A nanobody against YhbY, one variant at a time

The target was YhbY, an RNA-binding protein involved in ribosome assembly in Gammaproteobacteria.

Target sequence: MTQIKLTTEHIKFLKARAHHLDPVLILGDKGVTENFIKEAKNAIAHHELIKIKLAGRDRDERESITDEIVTALNASLIQKIGATIILFKRNHEDPKIIFNFK

The site centred on the target helix running from E63 to A72, where the acidic D67 and E68 lay beside V70 and T71. It was flanked by the loop from K30 to T33, a second helix bearing I37 and K41, and a loop leading into the strand that carried L77.

Starting nanobody: EVQLVESGGGLVQAGGSLRLFCAASGFTFSVGTMAWLRQAPGKRREWVADILSLGYAQYADSVKDRFTISRDNAKNTVSLQMNSLKPEDTAIYFCARRKPPKGGIVGAGEEDYQYWGQGTQVTVSS

Structure prediction before any mutation:
């Protein structure tokens, strides 16, 4: 499934929209497990834009885990804020987010 | 010094099987994503499979159900079991380590990997 190309305007729009989102998932102590990936895939398909909290980890560990999550979901990394990452993936069968710049 | 050393390539008949190995040293192997990519003559390197630190694996459509990637974090090794080989699988196979994402589109091109092996040749005769 092909991701859409995100322009600077897309990213700015997504960051603004994500500002008030609550984390849909919190990564547990066991890490990026198959169950976590299943839950994250369901969440990003339903919402397209999600926030995930990576609590309890240092900066280097969070970067490695972020790569694993982004890779498993085939998603775009929109922003990292502390222990929180914001991901976007277009659901081509049921698009939710409308990019309407003007 | 970071090293990724591939082995196990060779000449094999179509329909046959081959197992590739990658030995890693010089970095913290157990906490990141490893991958296999391949490059056929005259073509760009293409992603074949990746495997996350806890063993979650993903495959390109062209090799799904025929190839299996695995890793051993205690031995710092990655392997690629290749079954039902076809002539179009002929390529140089590279072991690679993904680098952390910096935002935007996540790709599987050469720019998305920080460490590479020298490659091992796989030739599948028709």
């Amino acid at each position: 499934m092909t991701q859409i190309k995100l322009t600077t305007e897309h990213i700015k729009f997504l960051k603004a929209r994500a500002h008030h989102l609550d984390p849909v998932l919190i990564l547990g102590d066991k890490g990026v497990t198959e169950n976590f990936i299943k839950e994250a895939k369901n969440a990003i398909a339903h919402h397209e834009l999600i926030k995930i909290k990576l609590a309890g980890r240092d900066r280097d560990e969070r970067e490695s885990i972020t790569d694993e999550i982004v890779t498993a979901l085939n998603a775009s990394l929109i922003q990292k804020i502390g222990a929180t990452i914001i991901l976007f993936k277009r659901n081509h069968e049921d698009p939710k987010i409308i990019f309407n710049f003007k | 010094e970071v090293q990724l050393v591939e082995s196990g390539g060779g000449l094999v008949q179509a329909g046959g099987s081959l197992r590739l190995f990658c030995a890693a040293s010089g970095f913290t192997f157990s906490v990141g994503t490893m991958a296999w990519l391949r490059q056929a003559p005259g073509k760009r390197r293409e992603w074949v499979a990746d495997i996350l630190s806890l063993g979650y694996a993903q495959y390109a459509d062209s090799v799904k159900d025929r190839f299996t990637i695995s890793r051993d974090n205690a031995k710092n090794t990655v392997s690629l079991q290749m079954n039902s080989l076809k002539p179009e699988d002929t390529a140089i196979y590279f072991c690679a380590r993904r680098k952390p994402p910096k935002g935007g589109i996540v790709g599987a091109g050469e720019e998305d990997y920080q460490y590479w092996g020298q490659g091992t040749q796989v030739t599948v005769s028709s």

Residues are numbered sequentially along each chain, without an antibody scheme. All structures and outcomes were computational predictions, assessed at the interface rather than measured. Each trial made substitutions in the best binder so far, called the reference, which was initially the starting nanobody.

Trial 1 changed V to S at position 31 in CDR1, where the valine had grazed target S64. The variant was a poorer predicted binder. It could not be placed reliably, and so faint an original contact did little to explain the loss.

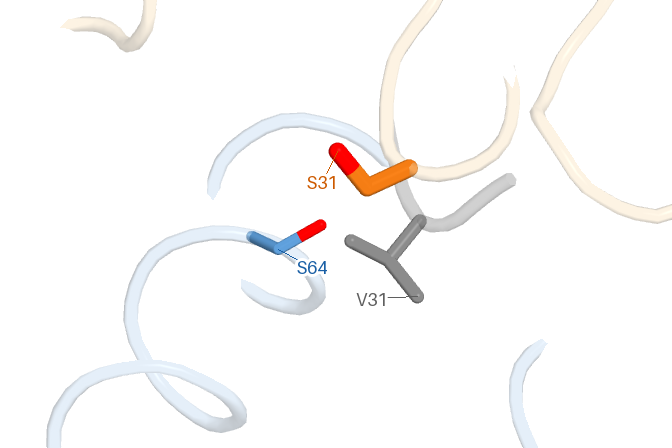
V to S at binder position 31 near target S64, with the old side chain gray, the new one orange and target residues blue. In every panel, a dashed line is a polar contact in that particular model; the text follows the consensus of the predictions, so the two can differ.

Trial 2 combined S to Y at position 53 in CDR2 with V to Y at position 106 in CDR3. The serine had hydrogen-bonded to target E68 through both backbone and side chain, and the valine had rested against target V70. A far poorer predicted binder resulted, with no dependable pose. Either large ring might have crowded the interface.

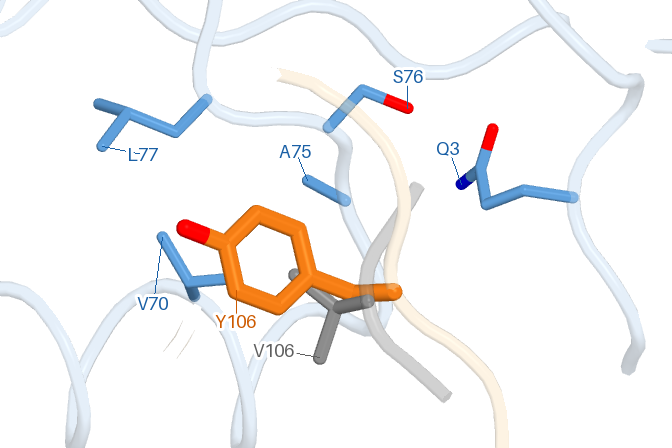
V to Y at position 106, with target V70, A75 and L77.

Trial 3 paired G to H at position 32 with V to K at position 106. The glycine had brushed target S64 and E68, while the valine had met target V70. This was a poorer predicted binder, and its placement was uncertain. Added bulk in CDR1 or a charge beside a nonpolar surface could have been responsible.

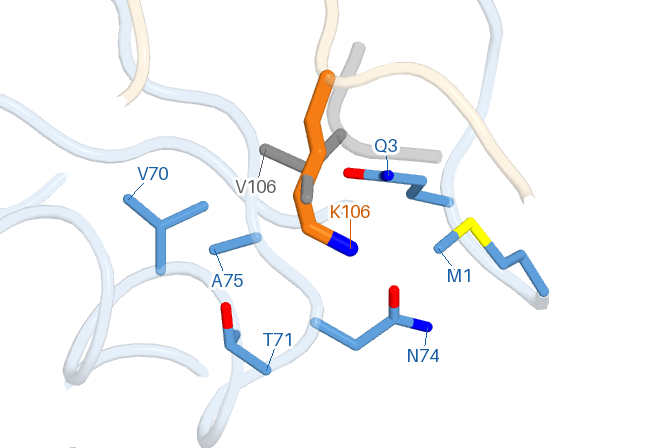
V to K at position 106, with target V70, T71 and N74.

Trial 4 substituted R to Q at position 98 in CDR3. The arginine had formed a salt bridge with target D67 and a hydrogen bond to target T71. The change gave a much poorer predicted binder with no settled pose. Glutamine, shorter and neutral, probably could not reproduce arginine's reach to the helix.

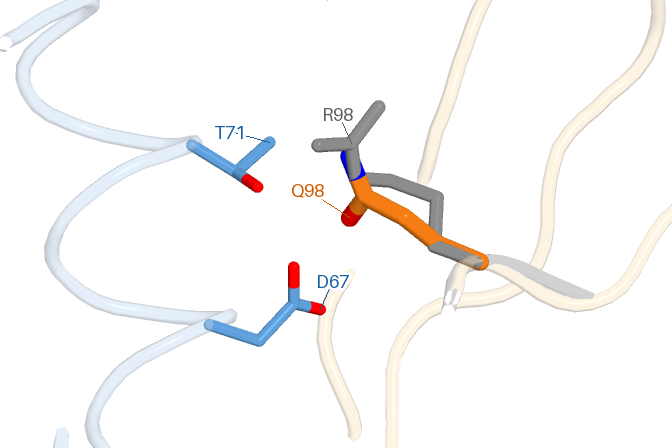
R to Q at position 98, overlaid on the reference pose, with target D67 and T71.

Trial 5 joined V to T at position 31 with V to Y at position 106, replacing the valines next to target S64 and V70, respectively. The pair made a far poorer predicted binder that could not be positioned confidently. Tyrosine 106 had now appeared in two large losses, although never alone.

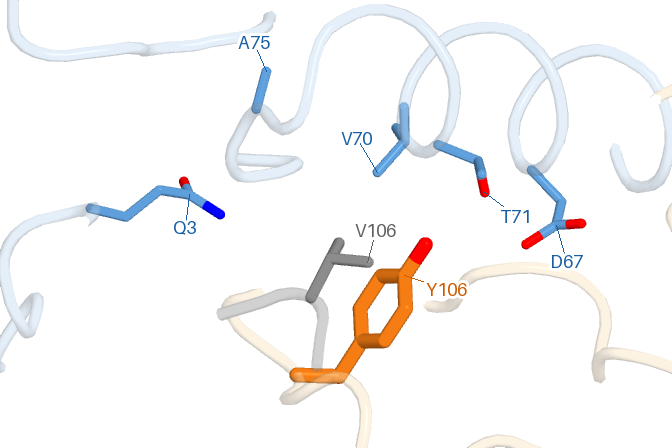
V to Y at position 106, overlaid on the reference pose, with target V70, T71 and A75.

Trial 6 made L to Q at position 52 and K to S at position 99. The leucine had lain against target E68, and the lysine had only skimmed target D67. The product was a poorer predicted binder without a clear pose. Lost leucine packing was a plausible cause, but the two effects were not separated.

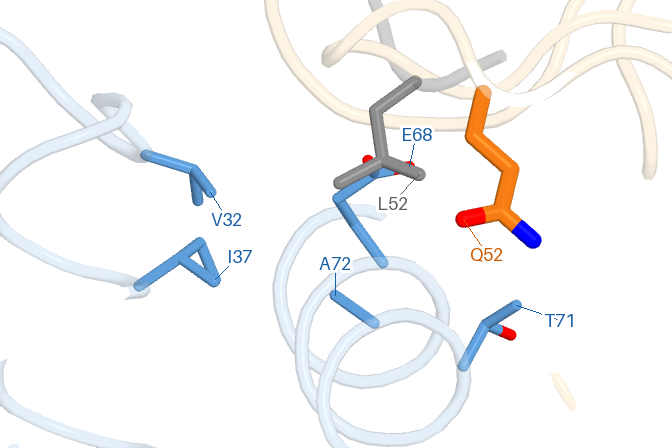
L to Q at position 52, with target V32, I37 and E68.

Trial 7 changed T to V at position 33 in CDR1, where the threonine had hydrogen-bonded to target D67. This variant was a far better predicted binder and became the reference. The valine packed against target D67, E68 and T71. Since valine resembles threonine with a methyl in place of the hydroxyl, this spot apparently favored nonpolar contact, which even acidic residues can offer through their carbon atoms.

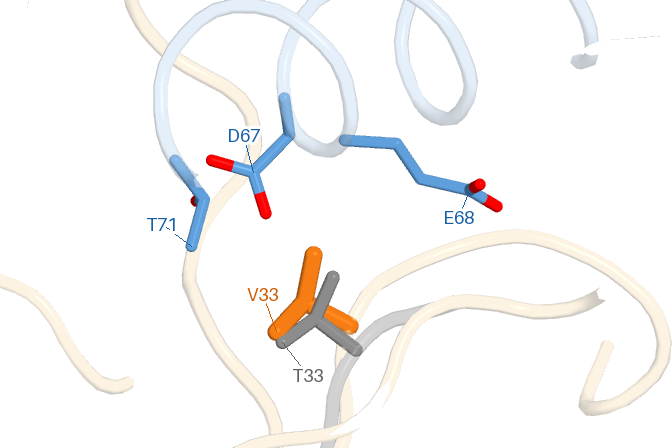
T to V at position 33, with target D67, E68 and T71.

Trial 8 introduced R to W at position 97 in CDR3, where the arginine had just reached target S64. It yielded a far poorer predicted binder with no reliable placement. That marginal contact did not explain the loss; the arginine may instead have supported the loop's shape.

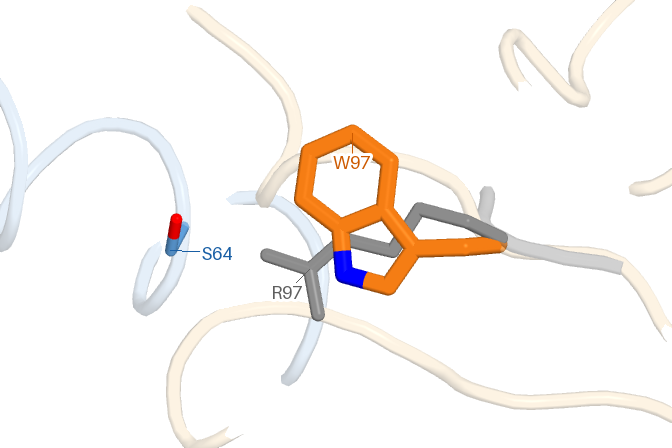
R to W at position 97, overlaid on the reference pose, with target S64.

Trial 9 combined P to I at position 101 with I to P at position 105, both in CDR3. The proline had contacted target T66, D67 and L77, and the isoleucine had leaned on target I11. The result was a better predicted binder, and both substitutions were kept. Binder I101 packed against target D67, V70 and L77 and made a backbone hydrogen bond to D67, while binder P105 made only glancing contacts. Binder V106 gained packing on target T71 and N74, and binder L54 on target V32, but binder R98 lost its salt bridge. The loop seemed to have reseated, though neither substitution could be credited alone.

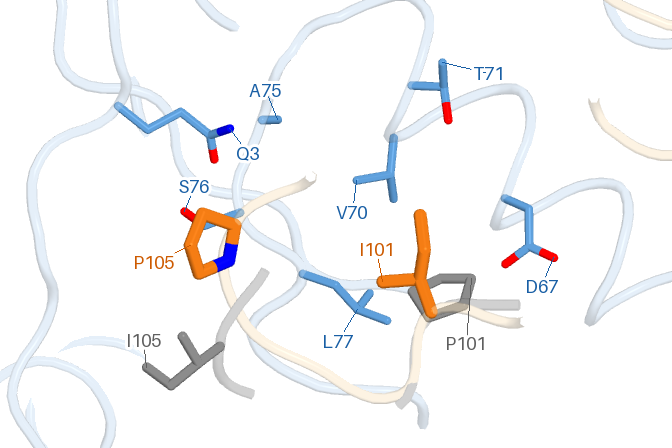
P to I at position 101 and I to P at position 105, with target D67, V70, S76 and L77.

Trial 10 changed I to R at position 101, removing the isoleucine that touched target D67, V70 and L77. This was a much poorer predicted binder. Binder R101 and R98 both formed salt bridges with target D67, but packing on target L77 vanished, as did binder K102's salt bridge to target E63 and binder V106's backbone bond to target A75. The new charge pairs apparently could not repay those losses.

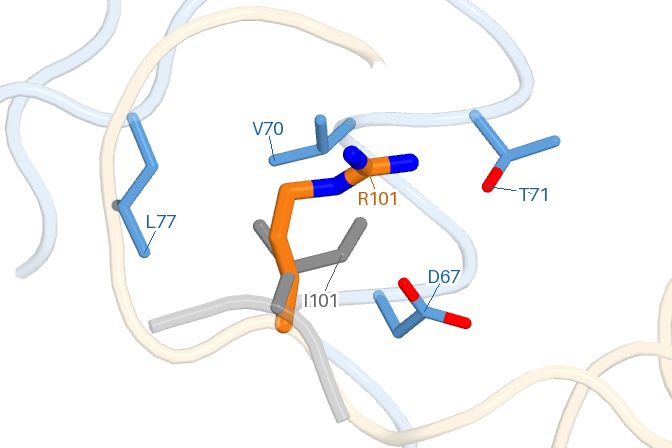
I to R at position 101, with target D67, V70 and L77.

Trial 11 made L to S at position 54 and Q to D at position 58, both in CDR2. The leucine had covered target G31, V32 and T33, and the glutamine had hydrogen-bonded to the backbone of target T71. Together they gave a poorer predicted binder. The serine traded packing for a hydrogen bond to the backbone of target V32, and the aspartate held no lasting contact. Either loss could have mattered.

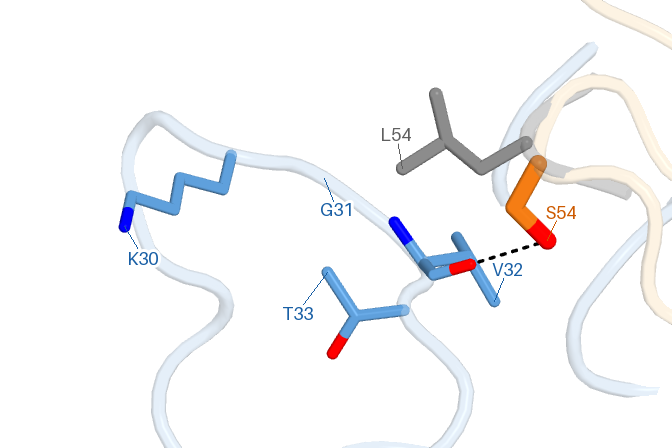
L to S at position 54, with target G31, V32 and T33.

Trial 12 tested L to T at position 54 alone, against the same target loop. The variant was a comparable predicted binder, and the reference kept its leucine. Threonine hydrogen-bonded to the backbone of target V32 while still packing on V32 and T33, so its hydroxyl and methyl together seemed to offset its smaller size.

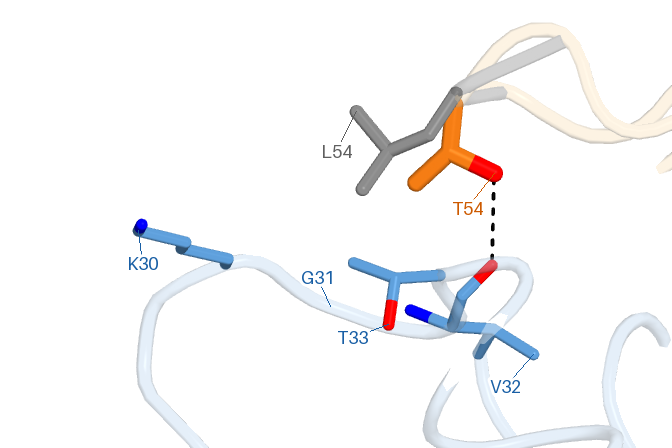
L to T at position 54, with target G31, V32 and T33.

Trial 13 placed V to Y at position 31 alongside V to Y at position 33. The first valine had packed against target S64, the second against target D67, E68 and T71. A far poorer predicted binder emerged, lacking a trustworthy pose. There was probably too little room against the helix for one or both rings.

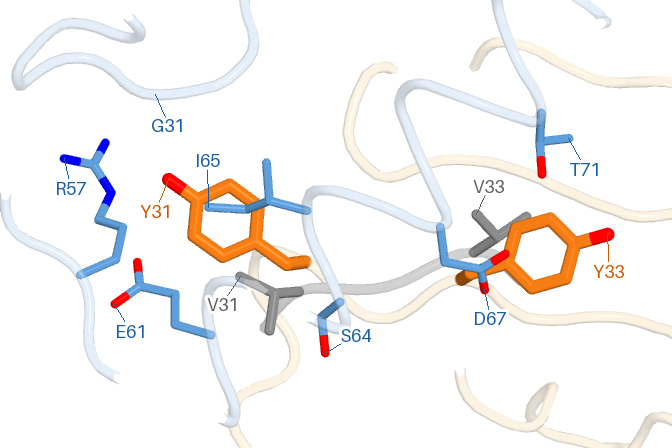
V to Y at positions 31 and 33, with target S64, D67 and T71.

Trial 14 substituted I to N at position 101, again replacing the side chain on target D67, V70 and L77. The outcome was a far poorer predicted binder. Asparagine kept the backbone bond to target D67 and still touched V70 and L77, suggesting that a polar amide suited those nonpolar neighbors badly even when it reached them.

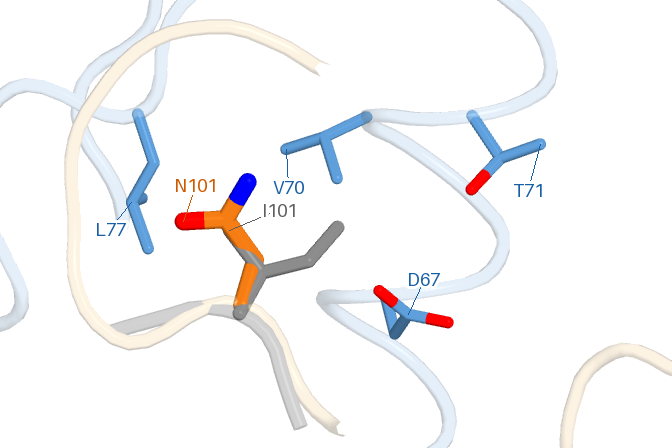
I to N at position 101, with target D67, V70 and L77.

Trial 15 changed R to Y at position 97, where the arginine had lightly touched target S64. The variant was a much poorer predicted binder whose pose remained unresolved. As with tryptophan, an aromatic ring may have disturbed the base of CDR3.

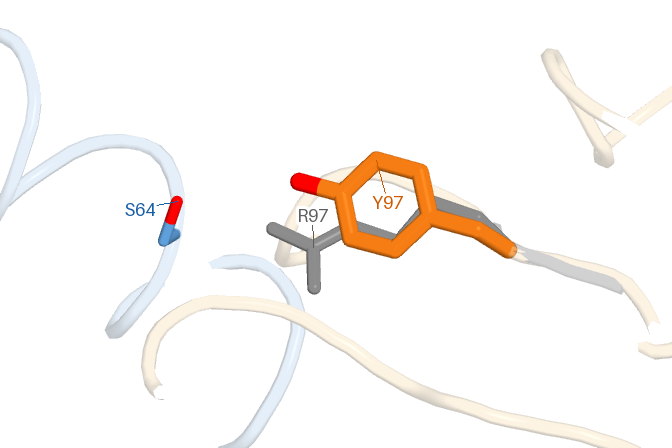
R to Y at position 97, overlaid on the reference pose, with target S64.

Trial 16 tried R to N at position 97, replacing the same arginine near target S64. It produced a poorer predicted binder. Asparagine made no consistent target contact. Despite gains elsewhere, binder G32 lost its backbone bond to target E68, and binder V33 its packing on target D67 and T71. The arginine thus appeared to help position other residues.

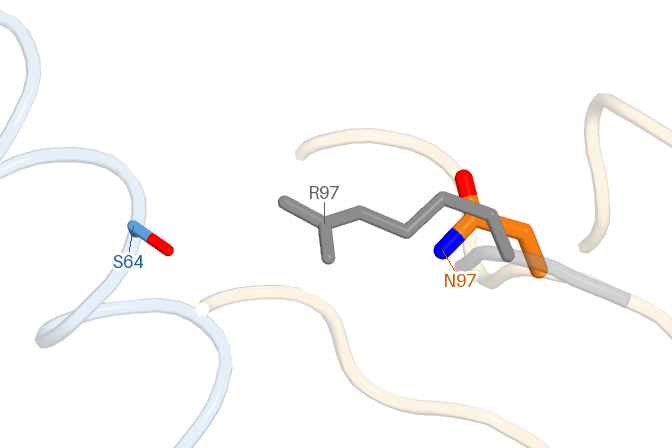
R to N at position 97, with target S64.

Trial 17 made I to Q at position 101, where isoleucine had spanned target D67, V70 and L77. This gave a far poorer predicted binder. Glutamine hydrogen-bonded to target D67 and touched V70 but no longer packed on L77, and the loop's bonds to target E63 and A75 disappeared. All three polar replacements pointed to a need for hydrophobic packing here.

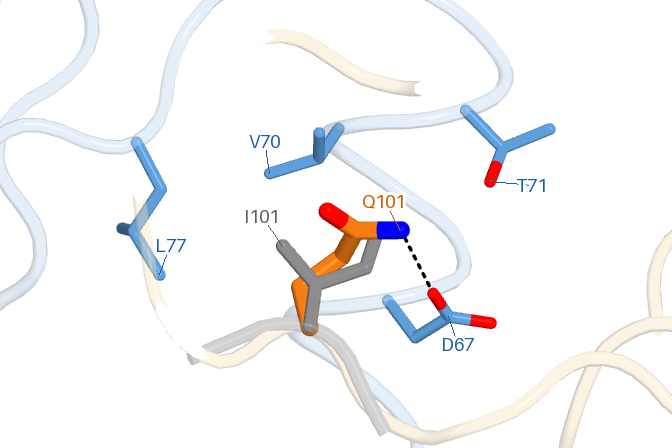
I to Q at position 101, with target D67, V70 and L77.

Trial 18 changed V to Q at position 106. The valine had packed against target T71 and N74 and paired its backbone with that of target A75. The substitution left a poorer predicted binder. Glutamine touched target V70 and hydrogen-bonded to N74, but the backbone pairing and binder K102's salt bridge were lost. The longer side chain may have displaced the loop.

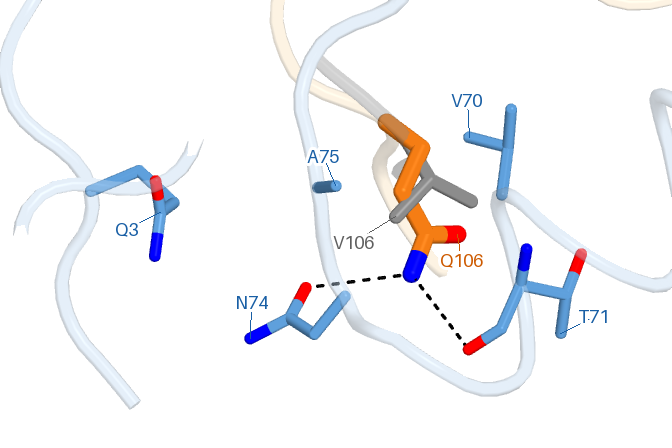
V to Q at position 106, with target V70, N74 and A75.

Trial 19 introduced A to R at position 108 in CDR3, where the alanine had made no stable target contact. The variant was a better predicted binder and became the reference. Arginine hydrogen-bonded to target N74 and the backbone of target T71, and binder Q58 also gained a bond to N74. The long side chain probably bridged a gap that alanine could not.

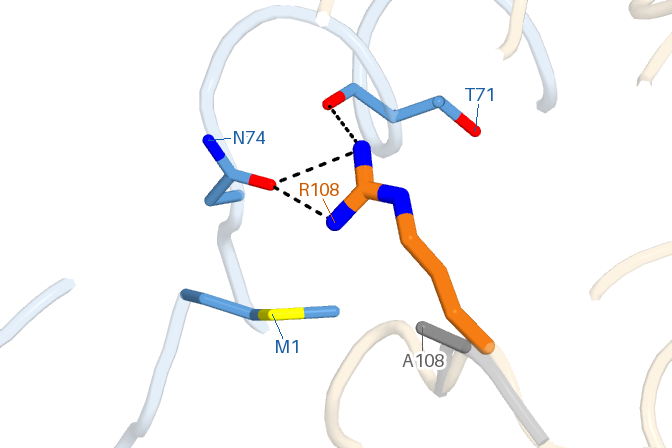
A to R at position 108, with target T71 and N74.

The best design overall carried V33, I101, P105 and R108. It was a far better predicted binder than the start, with a confidently modelled interface.

Final nanobody: EVQLVESGGGLVQAGGSLRLFCAASGFTFSVGVMAWLRQAPGKRREWVADILSLGYAQYADSVKDRFTISRDNAKNTVSLQMNSLKPEDTAIYFCARRKPIKGGPVGRGEEDYQYWGQGTQVTVSS

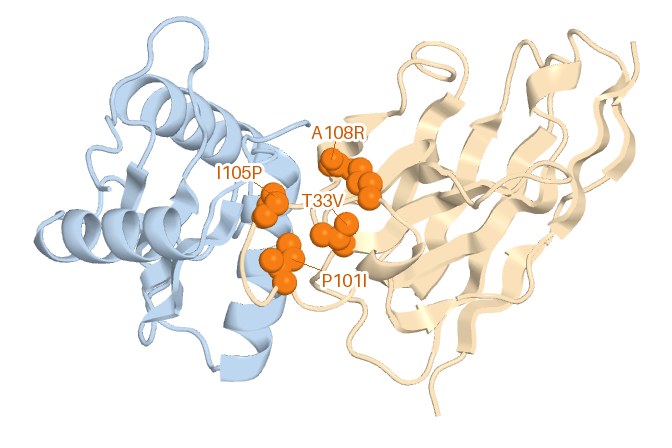
The final complex, with the target pale blue, the binder pale orange and side chains differing from the start as orange spheres.

For this target, the predictions favored nonpolar packing on and beside the central helix: a compact valine at binder position 33, isoleucine at 101 (introduced with proline at 105) against target V70 and L77, and valines at 31 and 106. Around these, binder S53 hydrogen-bonded to target E68, binder Y56 to target K41, and the long polar side chains of binder Q58, R98 and R108 to target T71 or N74. The backbones of binder G104 and V106 paired with target L77 and A75, and binder position 54 accepted leucine or threonine. The predictions disfavored polar residues at binder position 101, serine at 31, glutamine at 106, and every tested replacement of R97 or R98. Tyrosines at binder positions 31, 33, 53 and 106 also looked best avoided, although they were tested only in paired substitutions.